# Designing a Minibinder Against the Tryptophan-Lined Face of a TlpA Family Reductase

## The chemical problem

The site chosen on this target asked one small protein to satisfy several kinds of chemistry at once. An exposed tryptophan offered a broad aromatic surface. Around it lay loops whose backbone groups could still form hydrogen bonds, a few small aliphatic residues, and scattered charges of both signs. A binder therefore had to cover greasy surface without burying polar groups unpaired.

The target was a TlpA family protein disulfide reductase from Pseudomonadota, a family that shares the thioredoxin fold. The binder was an 88-residue minibinder. Its structures and its gains or losses in binding were all computed; none was measured.

Target sequence: MSDDIVGDVEVHARARELPSLRFTDGNGAATSLAAFRDRVVLLNVWATWCGPCREEMPTLDRLQAALGGPHFEVVAVSVDAGGLPAVQTFFRETGVKHLHPYLDTFHDAAALITTGIPITLLVDRKGREAGRKLGPATWDDPRMLQLIRRYLLA

Starting binder sequence: MSLEEKKEEIKKKLSELLKEYKELVEKDPEKEKEYLKEIAKAMNDFLIKIVGPPMKGMFNPDQMPPKGFEDAVESIANIAIKKLERQQ

Predicted structure:
């Protein structure tokens, strides 16, 4: 109960195993969560038509700018049926500069959806779910950065 | 109802409701947001009936712009079908 961080992220007492999650990158190449081994991943399931997703997207982009690199990535996987063009148009129109587009081409990320989007999972370096947030958050908040840095040191 | 029958019903019903929405807006564009709310509710009610609680509130008309509504319908139909498949 008292484990909530900024934006009510539920941090698990023990990391949970995740199923194989396949998706495609901005070049259309197939990839999966396994390809991000040894990185902390903030896995975000979203769509361009989702209001709360749109509201939080600038904070995710700023987080990627601040922490993105060989040890951390925001992996924002879109469930837009319009695919890469829909995401690219959204990034251009809203000024998203640092996030890479990912598409839920195989519908693996959509299976995580329980009560709607956005849904965000904090994934540790071993590919396990360390925590999750249902609904939007301010991802570039200093307390969120501190939470993520904990898993970078683990 | 079989899994395949449910999938077909989802595609058919959401397509019919989307068509109804477009026809309503064509006749009275000034009520576009009102029609969006009415049709989104019908889609939500239908999806909850055929798929169950995981589809509750997938169409949120207060936070969904009319411009993206058709894309949302297609996306949510795909999600509904996938959830049905995983329930089997």
């Amino acid at each position: 109960m008292s484990d909530d961080i900024v934006g009510d992220v539920e941090v698990h007492a023990r990391a949970r195993e995740l199923p194989s999650l396949r998706f495609t990158d901005g070049n259309g190449a197939a990839t999966s969560l396994a390809a991000f081994r040894d990185r902390v991943v903030l896995l975000n399931v979203w769509a361009t038509w989702c209001g709360p997703c749109r509201e939080e997207m600038p904070t995710l982009d700023r987080l990627q700018a601040a922490l993105g690199g060989p040890h951390f990535e925001v992996v924002a996987v879109s469930v837009d049926a319009g695919g890469l063009p829909a995401v690219q148009t959204f990034f251009r129109e809203t000024g998203v500069k640092h996030l890479h587009p990912y598409l839920d081409t195989f519908h693996d990320a959509a299976a995580l959806i329980t009560t709607g989007i956005p849904i965000t999972l904090l994934v540790d370096r071993k590919g396990r779910e360390a925590g999750r947030k249902l609904g939007p958050a301010t991802w570039d908040d200093p307390r969120m950065l501190q939470l993520i840095r904990r898993y970078l040191l683990a | 109802m079989s899994l395949e029958e449910k999938k077909e019903e989802i595609k058919k019903k959401l397509s019919e409701l989307l068509k109804e929405y477009k026809e309503l807006v064509e006749k009275d564009p000034e009520k576009e947001k009102e029609y969006l709310k009415e049709i989104a509710k019908a889609m939500n009610d239908f999806l909850i009936k055929i798929v169950g609680p995981p589809m509750k509130g997938m169409f949120n008309p207060d936070q969904m712009p009319p411009k993206g509504f058709e894309d949302a319908v297609e996306s949510i139909a795909n999600i509904a079908i996938k959830k049905l498949e995983r329930q089997q």

In the starting model, the binder used a loop (Met58, Gln63, Met64) and its third helix. On that helix, Ala72, Ser75 and Ile76 lay against the target's Trp49, and Ser75 also hydrogen-bonded to Trp49 and to the backbone of the target's Val79 and Ala81. Further along, Ile79 met the target's Val79 and Ile113, while Arg86 formed a salt bridge with the target's Asp108. This design was the first current lead.

## P65A/S75A

What was modeled first was P65A/S75A, and it appeared to impair binding to the target. Loop residue Pro65 had only grazed the target's Trp49, and Ala65 made no steady contact. In the third helix, Ala75 still lay against Trp49 but lost every hydrogen bond that Ser75 had made. The likely reason is that alanine has no polar group to replace the serine hydroxyl, although the paired edits were not separated. The lead was unchanged.

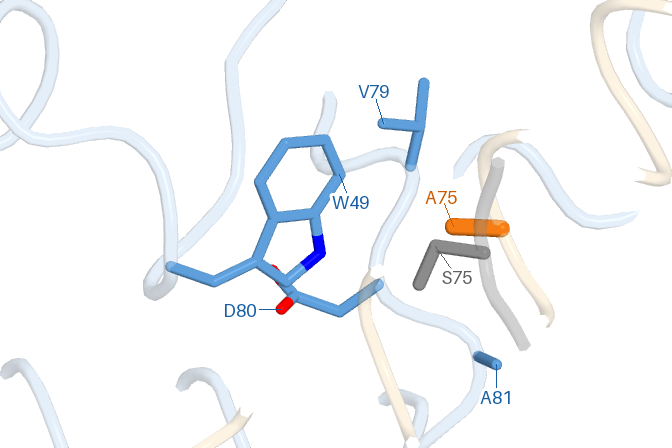
Close-up of S75A, with the old side chain in gray, the new one in orange and the target's Trp49, Val79, Asp80 and Ala81 in blue. Throughout, dashed lines are the polar contacts of just the one model drawn; the text goes by what most predictions agree on, which may be fewer bonds.

## F59L/G68Y

Binding by the F59L/G68Y variant was predicted to surpass that of the current lead. Residue 59, in the loop, had no steady target contact before or after. At the start of the third helix, Gly68 had barely met Trp49, whereas Tyr68 covered the target's Trp49 and Arg54 and hydrogen-bonded to Arg54. An aromatic ring with a hydroxyl plausibly suited that pair, though F59L was not tested alone. Both edits were carried forward.

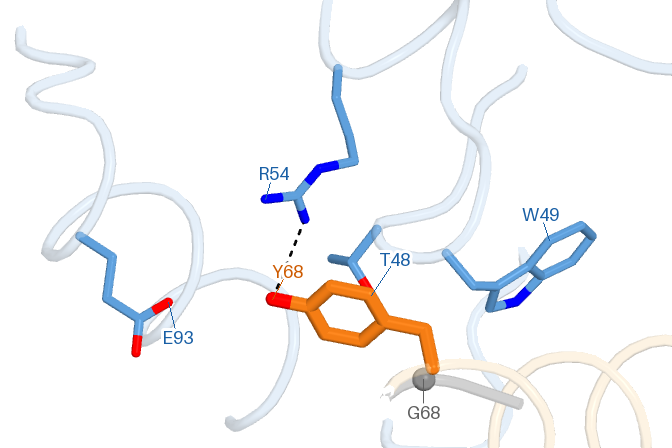
Close-up of G68Y, with the target's Thr48, Trp49, Arg54 and Glu93.

## A72M

The A72M variant was set aside: it was predicted to bind the target worse. Both Ala72 and Met72, in the third helix, lay against the target's Trp49, so the larger side chain brought no new partner. Elsewhere, the binder's Ile79 exchanged the target's Val79 for Ile113, and Arg86 lost its contacts with His107 and Asp108. Methionine's extra bulk may have disturbed the fit nearby. The lead, with Leu59 and Tyr68, stood.

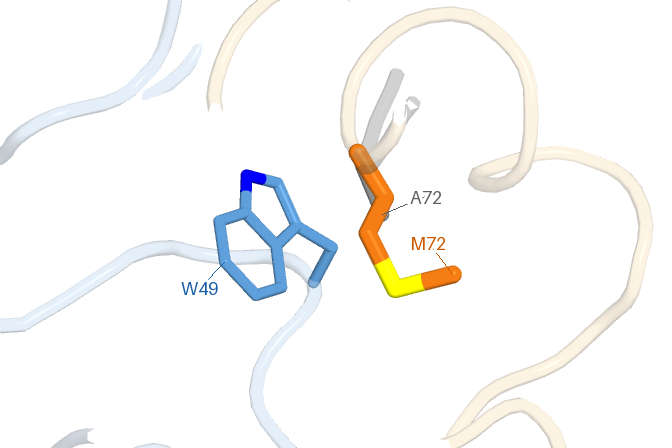
Close-up of A72M, with the target's Trp49.

## S75F/K82H

The binder with S75F/K82H was expected to bind the target far less avidly than the current lead. Ser75 had hydrogen-bonded to Trp49 and to the backbone of Ala81, and Lys82, further down the same helix, had lain against the target's His107. The variant could not be placed with confidence, so no new contacts can be read. A large, nonpolar phenylalanine could not have replaced serine's hydrogen bonds, but K82H may also have contributed. Neither edit was kept.

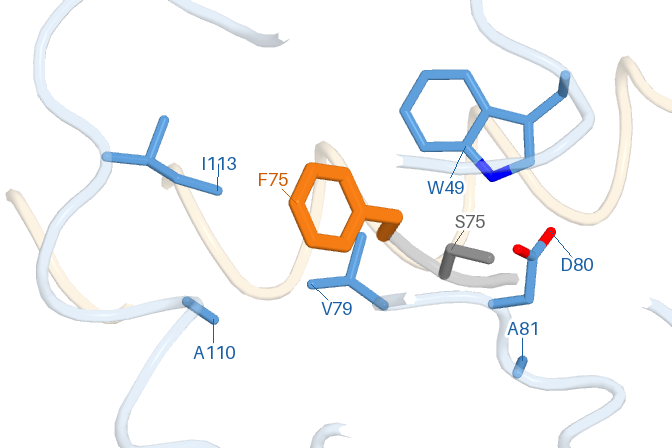
Close-up of S75F, with the target's Trp49, Val79, Asp80, Ala81, Ala110 and Ile113.

## Y68G/R86A

What was modeled here was Y68G/R86A, and it appeared to impair binding to the target. Gly68 lost the contacts of Tyr68 with Trp49 and Arg54. Near the end of the helix, Ala86 lost Arg86's salt bridge with Asp108, its hydrogen bond to the backbone of His107 and its contact with Ala111. A new salt bridge between the binder's Lys67 and the target's Glu93 evidently did not compensate. Two contacting side chains had been cut back together, so their shares of the loss are unknown. Tyr68 and Arg86 stayed in the lead.

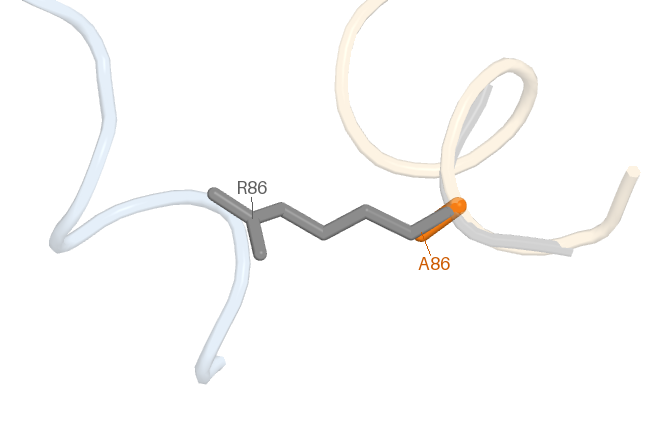
Close-up of R86A, with the old binder laid onto the new pose and no target residue close enough to be drawn.

## P54T/A72S

Binding by the P54T/A72S variant was predicted to resemble that of the current lead. Loop residue 54 sat at the margin, grazing the target's Thr114 as proline and both Ile113 and Thr114 as threonine. Ser72 kept Ala72's contact with Trp49. Serine is nearly as small as alanine, which may be why the helix still fitted. With no advantage predicted, the lead was retained.

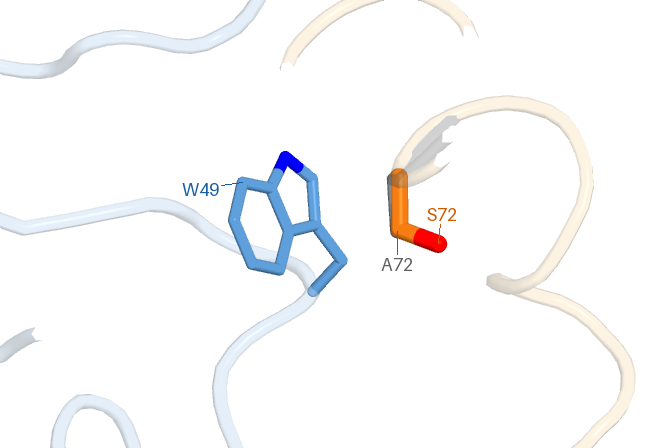
Close-up of A72S, with the target's Trp49.

## K56M

The K56M variant brought no gain and no loss in predicted binding. Residue 56, in the loop, touched the target's Thr115 only lightly, whether lysine or methionine. Other contacts shifted: the binder's Asp71 gained a hydrogen bond to the backbone of Gly82, while Arg86 lost its contacts with His107 and Asp108. A side chain so lightly engaged probably had little to contribute either way. Lys56 remained.

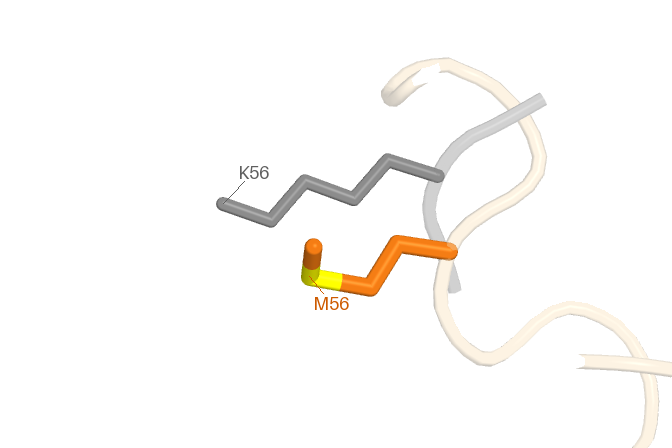
Close-up of K56M, with no target residue close enough to be drawn.

## Q63M/S75L

The binder with Q63M/S75L was expected to bind the target far less avidly than the current lead. Gln63, in the loop, had lain against the target's Pro52 and shared a backbone-to-backbone hydrogen bond with Gly51; Ser75 had held its usual bonds to Trp49 and Ala81. No trustworthy placement emerged for the variant. Leucine, like phenylalanine, lacks the polar group that serine used, but Q63M clouds the comparison. The lead carried on unaltered.

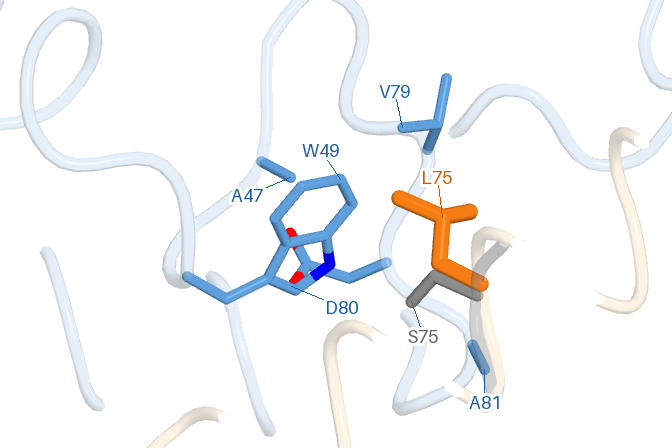
Close-up of S75L, with the variant laid onto the earlier design's pose and the target's Ala47, Trp49, Val79, Asp80 and Ala81.

## Q63E

What was modeled here was Q63E, and it appeared to enhance binding to the target. Glu63 kept the contact with Pro52, while its backbone now hydrogen-bonded to Arg54 instead of pairing with Gly51. Tyr68 added Thr48 but gave up its hydrogen bond to Arg54, and Asp71 bonded to the backbone of Ala81 despite lying near the like-charged Asp80. An acidic side chain may simply be favored near the basic Arg54. Glu63 joined Leu59 and Tyr68 in the new lead.

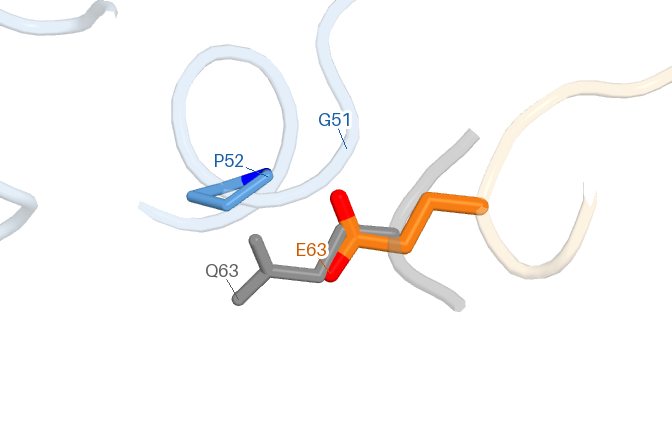
Close-up of Q63E, with the target's Gly51 and Pro52.

## I76E/R86V

Binding by the I76E/R86V variant was predicted to surpass that of the current lead. In the third helix, Glu76 gave up Ile76's contact with Trp49, and Val86 only brushed Ala111, which Arg86 had covered more fully. The gains lay elsewhere: Lys56 met Thr115, Met58 reached Ile117, and the binder's Ile79 regained the target's Val79. The contacts at the edited positions do not explain the improvement, and the edits cannot be credited separately. Both were carried forward.

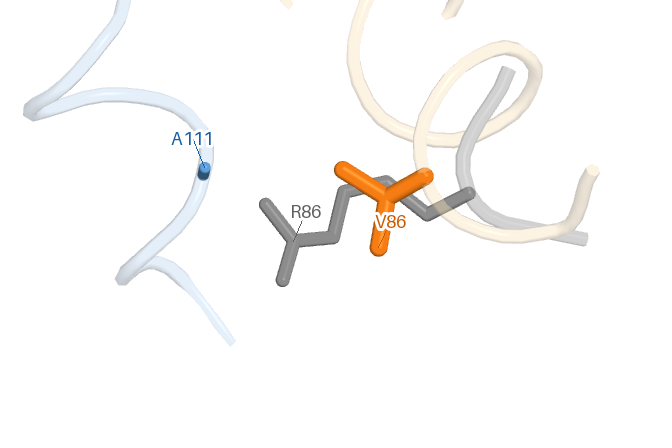
Close-up of R86V, with the target's Ala111.

## E74V/I79V

The E74V/I79V variant was dropped: it was predicted to bind the target much worse. Both positions lie in the third helix. Val74 improved on Glu74's slight contact with Ala81, but Val79 of the binder kept only Ile113 and lost the target's Val79. Tyr68 also lost Arg54, and Lys83 its hydrogen bond to the backbone of Thr114. Valine is shorter than isoleucine and may have filled the site less well, though E74V was also present. The lead kept Glu74 and Ile79.

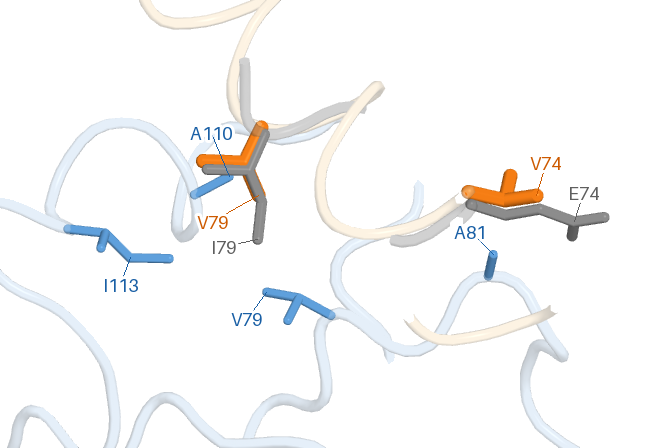
Close-up of I79V and E74V, with the target's Val79, Ala81, Ala110 and Ile113.

## D71R

The binder with D71R was expected to bind the target far less avidly than the current lead. Asp71, near the start of the third helix, had touched Trp49 and Asp80 and hydrogen-bonded to the backbone of Ala81 and Gly82. Arginine should have relieved the like-charge clash with Asp80, yet the model found no dependable pose. The small, acidic side chain's hydrogen bonds were probably worth more than that relief. Asp71 was retained.

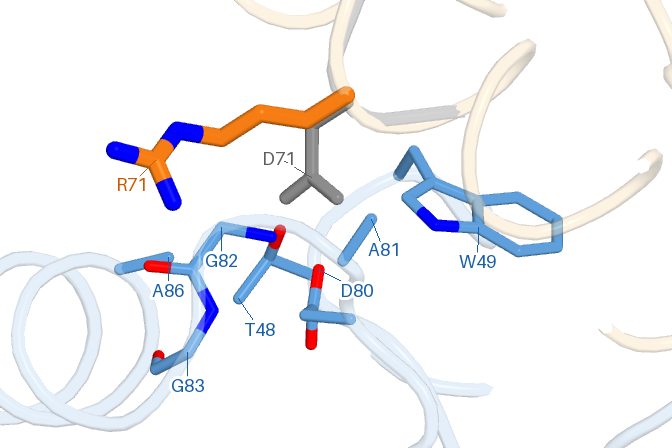
Close-up of D71R, with the variant laid onto the earlier design's pose and the target's Thr48, Trp49, Asp80, Ala81, Gly82, Gly83 and Ala86.

## D71Y/E74W

What was modeled here was D71Y/E74W, and it appeared to impair binding to the target severely. The edits replaced Asp71, with its bonds to Ala81 and Gly82, and Glu74, which had merely skimmed Ala81. The binder's new position was too uncertain to interpret. Two bulky aromatic rings on one stretch of helix may have been too large for the space, but their effects were not isolated. The lead was left as it stood.

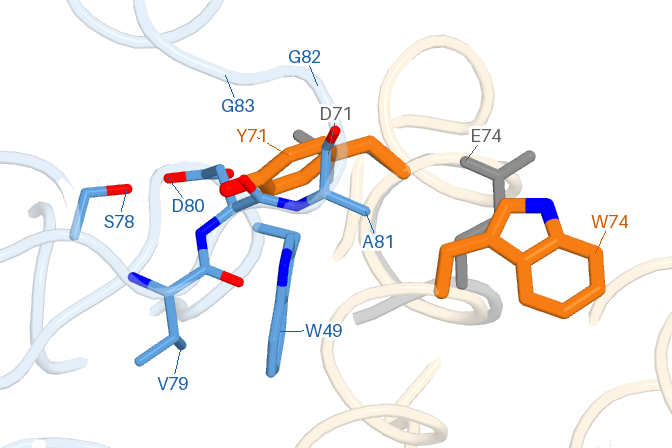
Close-up of D71Y and E74W, with the variant laid onto the earlier design's pose and the target's Trp49, Ser78, Val79, Asp80, Ala81, Gly82 and Gly83.

## K56H/D71A

Binding by the K56H/D71A variant was predicted to trail far behind that of the current lead. Lys56 had by now settled against Thr115, and Asp71 still held the backbone of Ala81 and Gly82. Again the complex could not be modeled with confidence. Alanine is small enough for the site but cannot form aspartate's side-chain hydrogen bonds, a plausible cause that K56H leaves unproven. Neither edit was adopted.

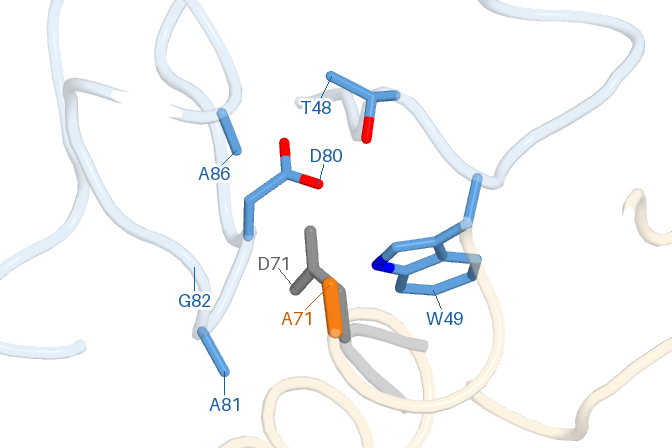
Close-up of D71A, with the variant laid onto the earlier design's pose and the target's Thr48, Trp49, Asp80, Ala81, Gly82 and Ala86.

## A72I/I79V

The A72I/I79V variant was rejected: it was predicted to bind the target much worse. Ala72 had lain against Trp49, and the binder's Ile79 against the target's Val79 and Ile113. No reliable pose showed what replaced those contacts. The edits enlarged one side chain and shortened another, so a poorer fit is a reasonable inference, but the contacts cannot apportion it. Ala72 and Ile79 were kept.

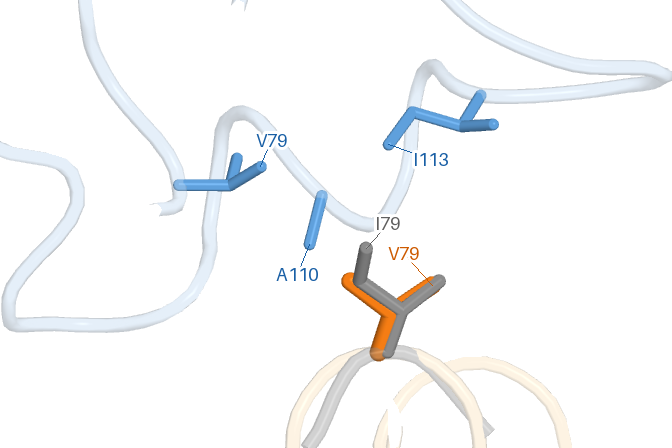
Close-up of I79V, with the variant laid onto the earlier design's pose and the target's Val79, Ala110 and Ile113.

## E63K/V86I

The binder with E63K/V86I was expected to bind the target less avidly than the current lead. Lys63 lost the backbone hydrogen bond to Arg54 that residue 63 had made as glutamate. Ile86 covered Ala111 better than Val86, but Lys82 lost Ala110 and Lys83 its bond to the backbone of Thr114. Placing a basic lysine near the basic Arg54 was probably unfavorable, although V86I was tested alongside it. Glu63 and Val86 remained.

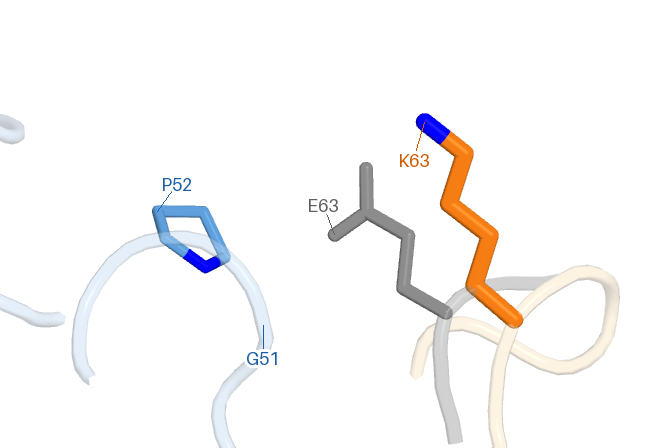
Close-up of E63K, with the target's Gly51 and Pro52.

## The resulting design

The best design overall carried F59L/G68Y/Q63E/I76E/R86V, and its predicted binding was far better than that of the starting binder.

Final binder sequence: MSLEEKKEEIKKKLSELLKEYKELVEKDPEKEKEYLKEIAKAMNDFLIKIVGPPMKGMLNPDEMPPKYFEDAVESEANIAIKKLEVQQ

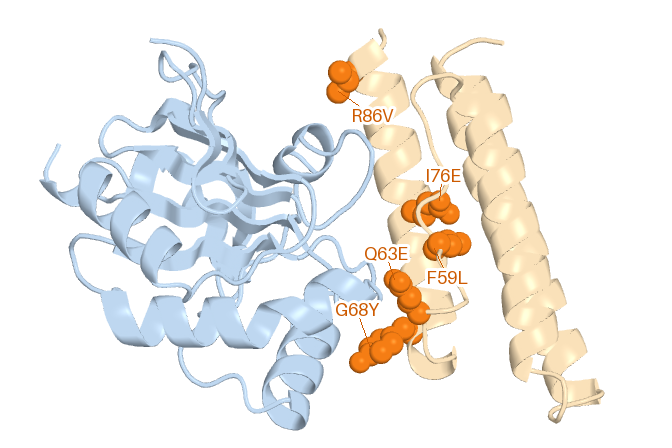
The whole final complex, with the target in pale blue, the binder in pale orange and the side chains that differ from the start shown as orange spheres.

## What this target wants from a binder

The predictions favored a third helix that met Trp49 with small or polar side chains at its center and an aromatic one at its start. Tyr68 covered Thr48, Trp49 and Arg54; it arrived with F59L, and its removal was tested only with R86A. Position 72 favored a small residue: methionine alone was worse, while serine, alongside P54T, was neutral.

Positions 71 and 75 favored side chains that could hydrogen-bond to the loop at Val79 to Gly82. Asp71 had the clearest support, since D71R failed on its own; tyrosine and alanine also fared badly, though in pairs. Ser75 never gave way successfully to alanine, phenylalanine or leucine, but each was tested with another edit. Nonpolar replacements at either position are best avoided.

Ile79 suited the aliphatic patch formed by Val79 and Ile113 of the target, and both pairs that shortened it to valine were much worse. In the loop, Met58 supplied nonpolar contact with Trp49, Ile113 and Ile117, though it was never varied. Position 63, near Arg54, favored glutamate, as Q63E showed alone; lysine there looked unwise, with the caveat of its companion edit.

The far end of the helix left more doubt. Lys82 and Lys83 contributed contacts around His107 to Thr114, but Arg86 was not essential in the predictions, because valine replaced it in a better variant that also carried I76E. The broad lesson favored by the models is to match size and polarity locally: cover the tryptophan, keep the hydrogen bonds to the neighboring loop, and do not assume that a larger side chain will bind better.